The target is an HCP-like protein from Diversispora epigaea.

Target sequence: MENKNKTINIEEEEFSEGGSSDGQYNLGCCYENGLGTTKDEGKAFQWYLKSAEGGNLKGQFKLGTFYFSGIGIIKDEEKAIQYYMKSAEGGHLNGQFFLGCCYHYGIGTIENEEKAFQWYLKSAEGGSQLG

Starting nanobody, numbered sequentially along the chain: QVQLVESGGGLVQAGGSLRLSCAASESISSFNVMGWFRQAPGPEREFVATIRWSNDNTYYRNSVKGRFTISRDNAKNTVYLQMNNMKPEDTAVYYCAAGNTNYLLVAEEFDYWGQGTQVTVSS

Here is the predicted structure of the unmutated complex.
Amino acid sequence: MENKNKTINIEEEEFSEGGSSDGQYNLGCCYENGLGTTKDEGKAFQWYLKSAEGGNLKGQFKLGTFYFSGIGIIKDEEKAIQYYMKSAEGGHLNGQFFLGCCYHYGIGTIENEEKAFQWYLKSAEGGSQLG
Amino acid sequence: QVQLVESGGGLVQAGGSLRLSCAASESISSFNVMGWFRQAPGPEREFVATIRWSNDNTYYRNSVKGRFTISRDNAKNTVYLQMNNMKPEDTAVYYCAAGNTNYLLVAEEFDYWGQGTQVTVSS
Repeated sequence: MENKNKTINIEEEEFSEGGSSDGQYNLGCCYENGLGTTKDEGKAFQWYLKSAEGGNLKGQFKLGTFYFSGIGIIKDEEKAIQYYMKSAEGGHLNGQFFLGCCYHYGIGTIENEEKAFQWYLKSAEGGSQLG
Repeated sequence: QVQLVESGGGLVQAGGSLRLSCAASESISSFNVMGWFRQAPGPEREFVATIRWSNDNTYYRNSVKGRFTISRDNAKNTVYLQMNNMKPEDTAVYYCAAGNTNYLLVAEEFDYWGQGTQVTVSS
């Protein structure tokens, strides 16, 4: 068991904005990439799911990708766009970009170039402050 | 260095069919996804279809579902795109691509590209 002690402790102790869900996201990344453990896409999915349910935008984005690509779970384009949308609406830049892709290519939705453009624009502008 | 060699492009009448082929110079263990992007007049290569080696899942943009089929031949390290019932809007340069990525719709995530083959659909 060669896991990051910081990550484990965070998951066990406290629920704050981003705290526990950030640790869950990081653990998902460890299983996805085999960092300090054997690569395990099923466990990566499970930890990303917990992170996403805790409101972590990165976890929601990863869950969208896992559902789209069928990583650790059976492929589901409708759930993929739903999770990309949650991430995008929360301001996550890659979530916004991939939601744009979903509208662009008709993934889990009907193709809609206007919505694709709006989400791509939001993603492109997200590097600057709102205002 | 992976090299991708495309063939099968050309001129076709609307409603007709073409089959594109893309042979990789190395075993598929060098990458986990291959597929096809296309560039019509405009700035960007657009996702058409990809296939993931680990689970044989195929992915299509919605406007080609039911008309195009991506498939592979592991013995030849080759991916195919069977394009049926072609329409003038399918006219583009088609590029074979390969990479190691989970982001199957994003051209920038693919590391290896063919030179492209012109497909023209006349009305």

All the structures and outcomes here are computational predictions, assessed at the interface, and none is a measurement.

What happens when the nanobody's Tyr59, in CDR2, is mutated to Asp?

Result: computed binding goes up, and this variant becomes the baseline. The tyrosine lay against the target's Phe68, Ser69 and Lys75 and hydrogen-bonded to the Ser69 backbone. Aspartate keeps the Phe68 contact and forms a salt bridge with Lys75, which probably outweighs the repulsion from the target's nearby Glu77. The nanobody's Asn57 also settles against Lys75, and its Leu105 reaches the target's Cys101.

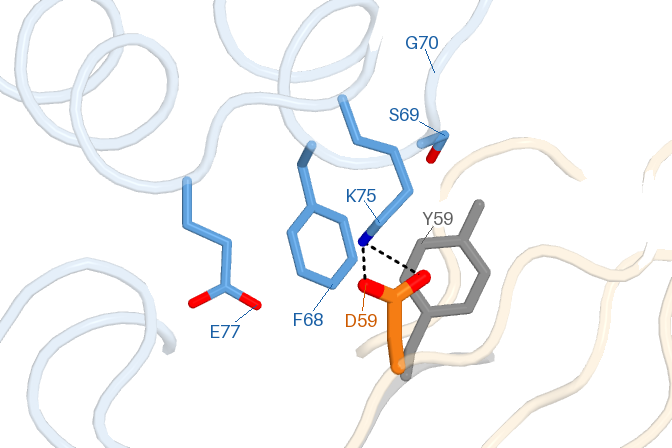
Tyr59 to Asp near the target's Phe68, Ser69, Lys75 and Glu77, with the old side chain in gray, the new one in orange and target residues in blue. Here and below, any dashes link polar atoms that lie close in one sampled model; the text goes by what most predictions agree on, which may be fewer bonds.

How does the neighboring CDR2 mutation Asn57 to Gly fare?

Result: it underperforms the baseline in silico. Glycine has no side chain to rest against the target's Lys75, and it may also loosen the loop. New hydrogen bonds elsewhere, including one from the nanobody's Arg52 to the target's Ser69 backbone, do not compensate.

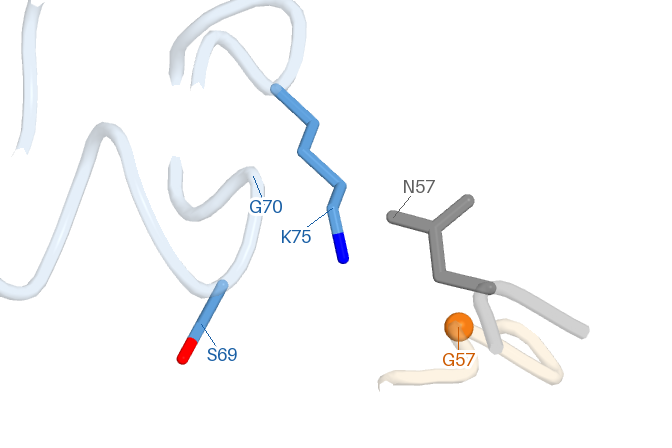
Asn57 to Gly, with the target's Ser69, Gly70 and Lys75.

What about Asp59 to Phe?

Result: the mutation is predicted to impair binding, so Asp59 stays. Phenylalanine covers the target's Phe68, Ser69 and Lys75 much as tyrosine did, but cannot form the salt bridge. A polar partner for Lys75 seems to be worth more than extra packing.

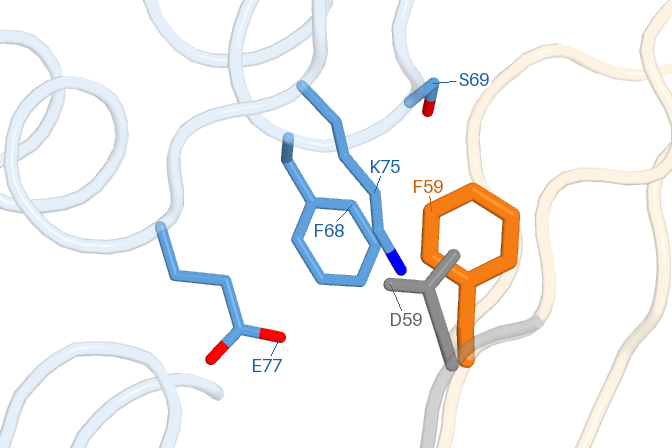
Asp59 to Phe, beside the target's Phe68, Ser69, Lys75 and Glu77.

What comes of pairing Asn57 to His with Glu108 to Arg in CDR3?

Result: computed binding goes down. Histidine leaves the target's Lys75, instead hydrogen-bonding to the Ser69 backbone and touching Gly70. Position 108 makes no lasting contact with either side chain, though reversing its charge could act indirectly. The two effects cannot be separated.

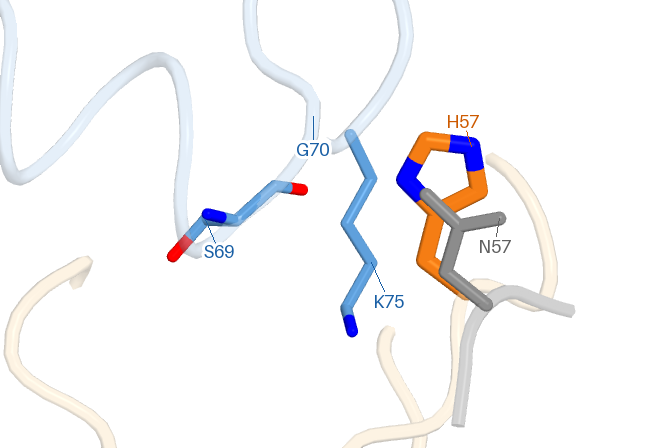
Asn57 to His, with the target's Ser69, Gly70 and Lys75.

How does the interface respond to Leu104 to Tyr, in CDR3?

Result: this variant underperforms in silico. Tyrosine retains leucine's contact with the target's Phe68 and adds packing and a hydrogen bond at Ser69. However, the nanobody's Asn57 and Leu105 lose touch with the target's Lys75 and Cys101, respectively, suggesting that the larger ring shifts how the loops sit.

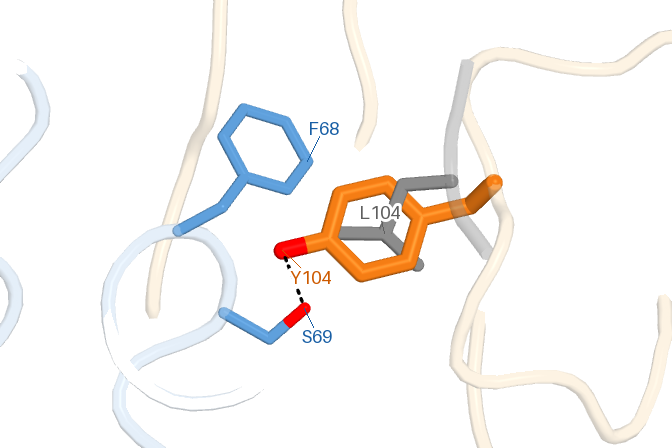
Leu104 to Tyr, next to the target's Phe68 and Ser69.

What if CDR2 takes both Arg52 to Leu and Asp59 to Tyr?

Result: computed binding drops sharply, and no reliable bound structure emerges. In the baseline, Arg52 only grazes the target's Ser69 and Ile71, while Asp59 pairs with Lys75. The starting design docked with Tyr59, which casts suspicion on Leu52, although it is not tested alone.

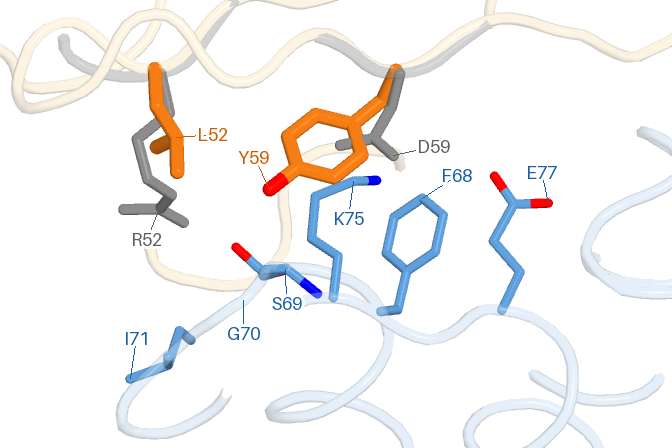
Arg52 to Leu and Asp59 to Tyr, overlaid on the baseline pose near the target's Phe68, Ser69, Ile71 and Lys75.

What do Thr58 to Asp in CDR2 and Tyr103 to Arg in CDR3 do together?

Result: they are predicted to impair binding severely, leaving the docking uncertain. Thr58 hardly reaches the target's Lys75, but Tyr103 nestles against the target's Phe61, Thr65 and Phe98 and hydrogen-bonds to its Lys62. Placing a positive charge among aromatic rings and beside a lysine is a plausible cause, though Asp58 may contribute.

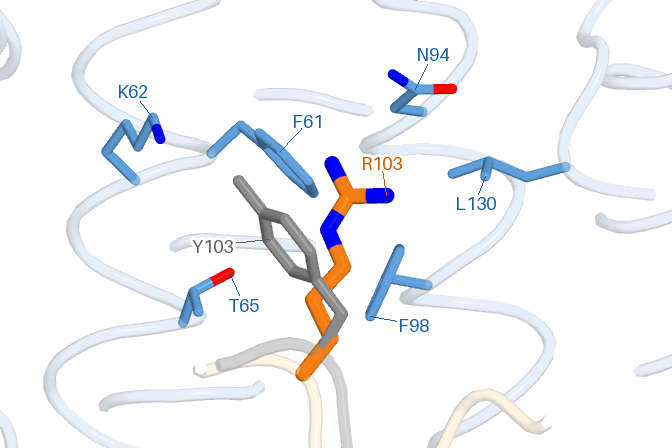
Tyr103 to Arg, overlaid on the baseline pose with the target's Phe61, Lys62, Thr65 and Phe98.

Where does Asp59 to Val leave the design?

Result: computed binding goes down. Valine still touches the target's Phe68 but offers nothing to Lys75, again pointing to a need for polarity here. The nanobody's framework residue Glu46 also loses its hold on the target's His104 and Tyr105.

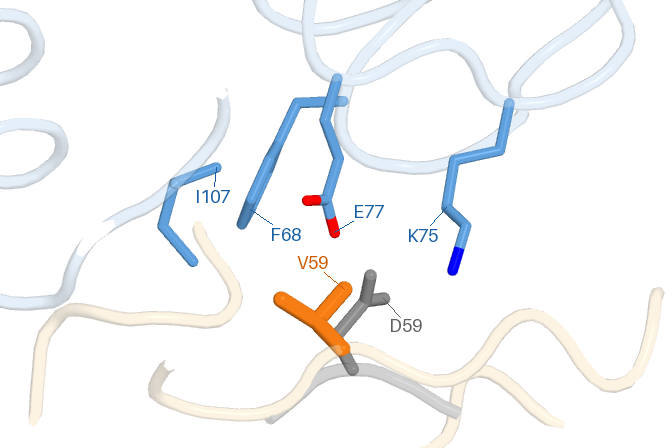
Asp59 to Val, with the target's Phe68, Lys75, Glu77 and Ile107.

And Arg52 to Ser combined with Asp59 to Trp?

Result: the pair underperforms by a wide margin in silico, with no dependable placement on the target. It removes both the arginine near the target's Ser69 and Ile71 and the salt bridge to Lys75, while adding a bulky ring. Either mutation could be responsible.

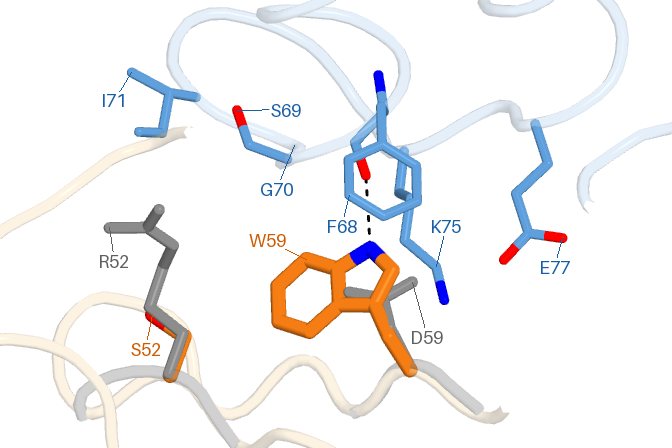
Arg52 to Ser and Asp59 to Trp, near the target's Phe68, Ser69, Ile71 and Lys75.

What does Arg52 to Phe do by itself?

Result: computed binding falls steeply, and the model cannot settle on a complex. Arginine's faint contacts with the target's Ser69 and Ile71 do not explain so large an effect. Its charge or flexibility may matter, which would also fit the variants carrying leucine and serine here.

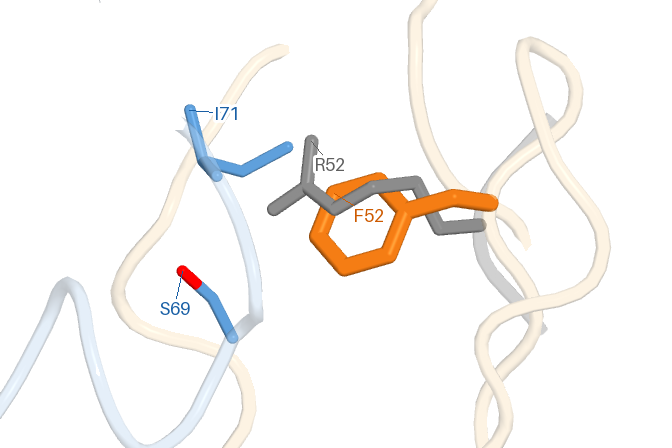
Arg52 to Phe, beside the target's Ser69 and Ile71.

What is the effect of Leu105 to Ala, in CDR3?

Result: it is predicted to impair binding greatly, and the bound arrangement becomes unclear. Leucine fills a hydrophobic patch formed by the target's Phe68, Cys101, Tyr105 and Ile107. Alanine's methyl group is probably too short to span it.

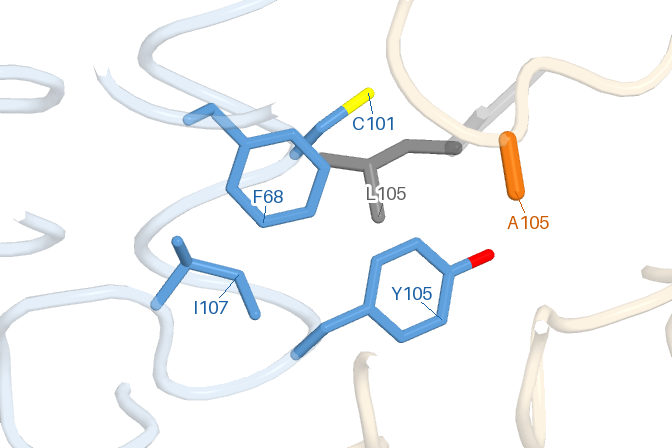
Leu105 to Ala, overlaid on the baseline pose among the target's Phe68, Cys101, Tyr105 and Ile107.

How about the adjacent Val106 to Thr?

Result: computed binding goes down a long way, again without a trustworthy complex. Valine sits against the target's Phe97 and Phe98. Threonine has nearly the same shape but swaps a methyl for a hydroxyl, so the likely cost is burying a polar group against nonpolar rings.

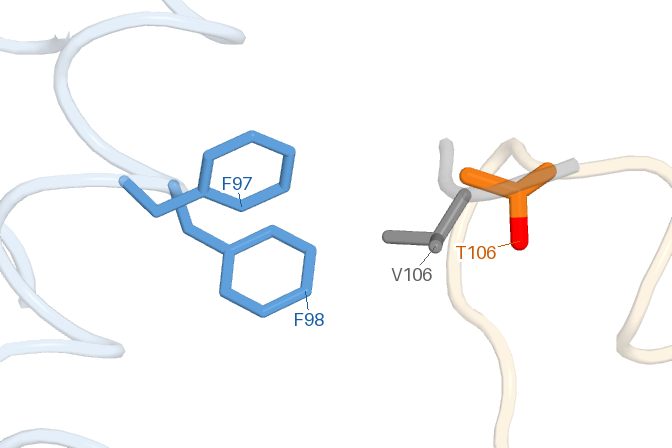
Val106 to Thr, with the target's Phe97 and Phe98.

What follows from Thr58 to Ile plus Asp59 to Phe?

Result: the variant heavily underperforms in silico and has no convincing binding mode. Thr58 was only skimming the target's Lys75, whereas Asp59 supplied the salt bridge to it. Phe59 alone did less harm, so the combination appears to matter, for reasons the contacts do not reveal.

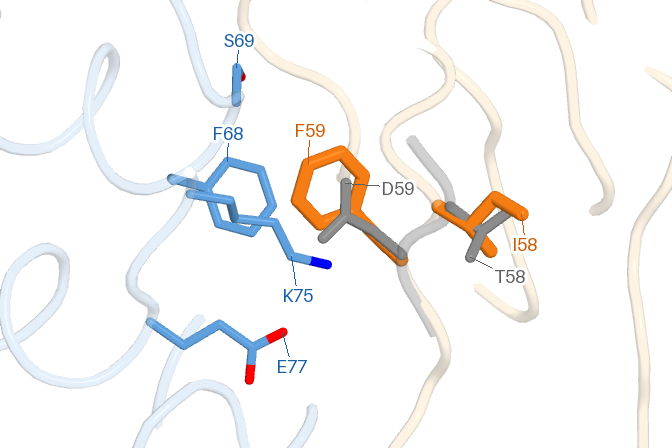
Thr58 to Ile and Asp59 to Phe, near the target's Phe68, Ser69, Lys75 and Glu77.

What if Thr58 to Ile is paired with Val33 to Ala, in CDR1?

Result: this pair is predicted to improve binding, and both mutations join Asp59 in the new baseline. Position 33 makes no stable contact before or after, and position 58 still just brushes the target's Lys75.

The changes appear elsewhere. The nanobody's Asn55 gains hydrogen bonds to the target's backbone at Ser69 and Gly70, and Asn57 moves from Lys75 to Ser69. Its Leu104 and Leu105 give up contacts with the target's Phe68 and Cys101, respectively. A subtle reseating of the loops may explain the gain, but neither mutation can be credited alone.

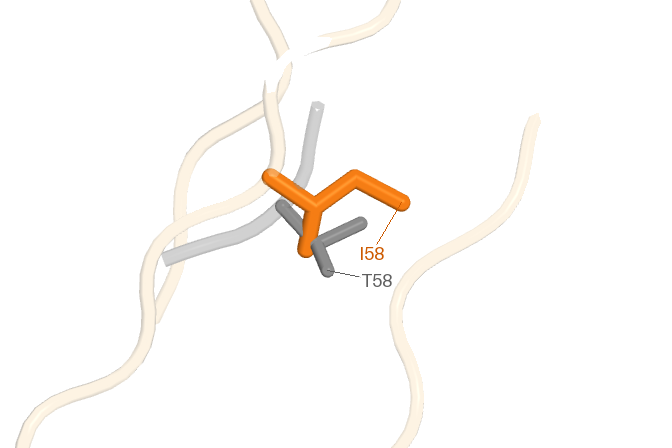
Thr58 to Ile, with no target residue close enough to be drawn.

How does Leu104 to Trp play out on this baseline?

Result: computed binding plunges, and the docking is unresolved. Leu104 now makes only glancing contact with the target's Ser69, so little direct packing is at stake. As with tyrosine, the trouble may be fitting a large ring into this part of CDR3.

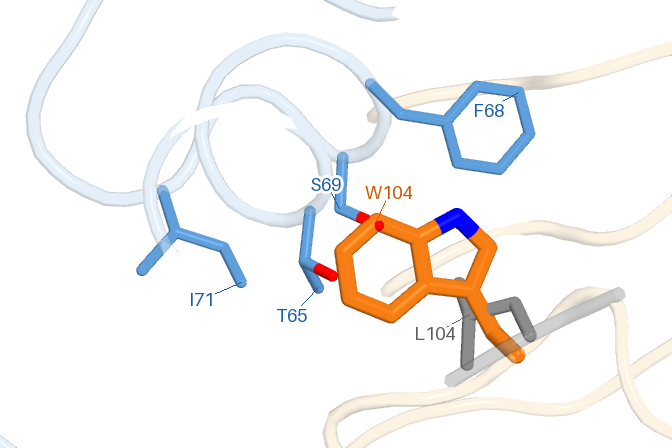
Leu104 to Trp, overlaid on the baseline pose with the target's Thr65, Phe68, Ser69 and Ile71.

What does Asp59 to Ser bring?

Result: it outperforms the baseline in silico and is carried forward. Serine keeps the contact with the target's Phe68 and replaces the Lys75 salt bridge with a hydrogen bond. Being neutral, it presumably satisfies the lysine without repelling Glu77. The nanobody's Leu105 also picks up contact with the target's Ile107.

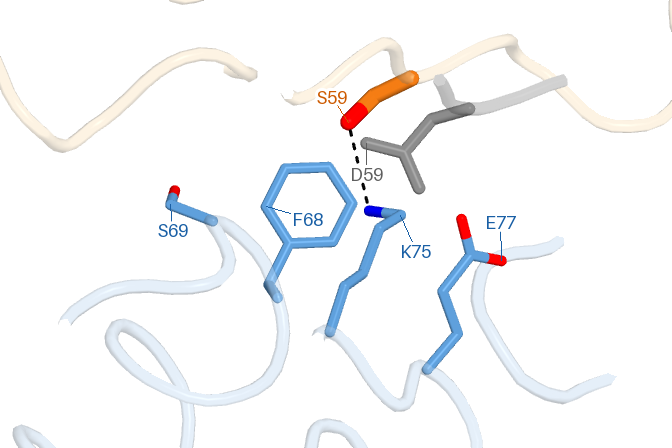
Asp59 to Ser, beside the target's Phe68, Ser69, Lys75 and Glu77.

What happens with Arg52 to Lys?

Result: computed binding goes down, so Arg52 is retained. In this baseline, arginine forms a salt bridge with the target's Glu41 and leans on Ile71. Lysine loses that bridge and only skims Ser69 and Ile71. Positive charge alone seems insufficient, with arginine's reach and broad guanidinium group the likely advantage.

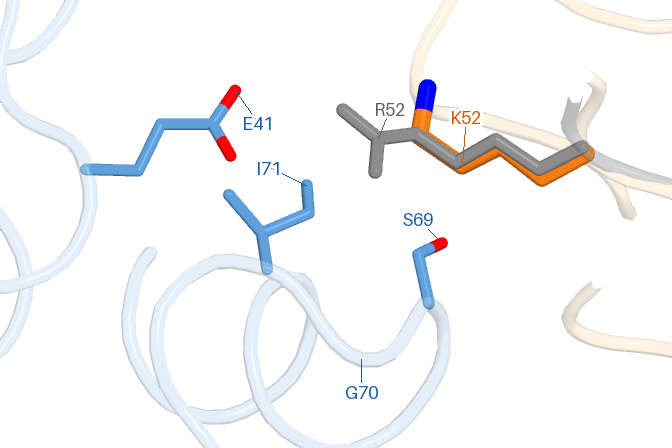
Arg52 to Lys, with the target's Glu41, Ser69, Gly70 and Ile71.

The best design overall carries Val33 to Ala, Thr58 to Ile and Tyr59 to Ser. Its interface is confidently modelled, and its computed binding is far better than that of the starting nanobody.

Final sequence: QVQLVESGGGLVQAGGSLRLSCAASESISSFNAMGWFRQAPGPEREFVATIRWSNDNISYRNSVKGRFTISRDNAKNTVYLQMNNMKPEDTAVYYCAAGNTNYLLVAEEFDYWGQGTQVTVSS

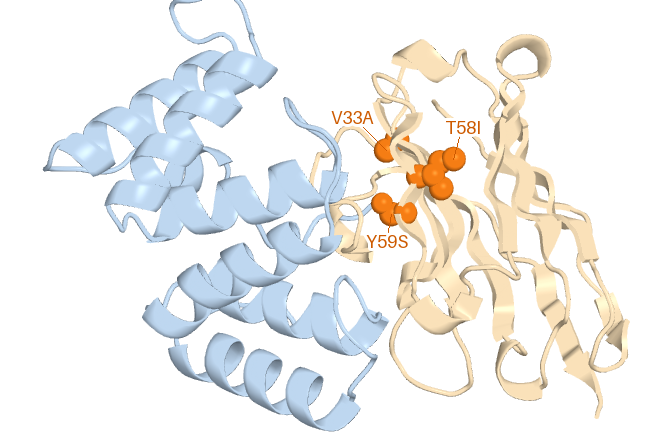
The whole final complex, with the target in pale blue, the nanobody in pale orange and side chains that differ from the start as orange spheres.

For this target, the predictions favor a hydrophobic CDR3 core. The nanobody's Tyr103 lies against the target's Phe61 and Phe98, its Leu105 against Phe68 and Ile107, and its Val106 against Phe97 and Phe98. Shrinking Leu105 or making Val106 polar is heavily penalized, and position 104 does better with leucine than with large aromatics.

In CDR2, they favor polar side chains: a small, neutral hydrogen-bonding residue at position 59 for the target's Lys75, arginine at 52 for its Glu41, and asparagines at 55 and 57 along its backbone at Ser69 and Gly70. Aromatic or purely nonpolar residues at 59, glycine at 57 and replacements for Arg52 are best avoided.

The nanobody's framework also contributes, with Glu46 and Phe47 meeting the target's Tyr105, Arg61 pairing with its Glu111, and Lys65 with its Glu77. These positions are never mutated here, so the models support their contacts without showing which side chains would serve best.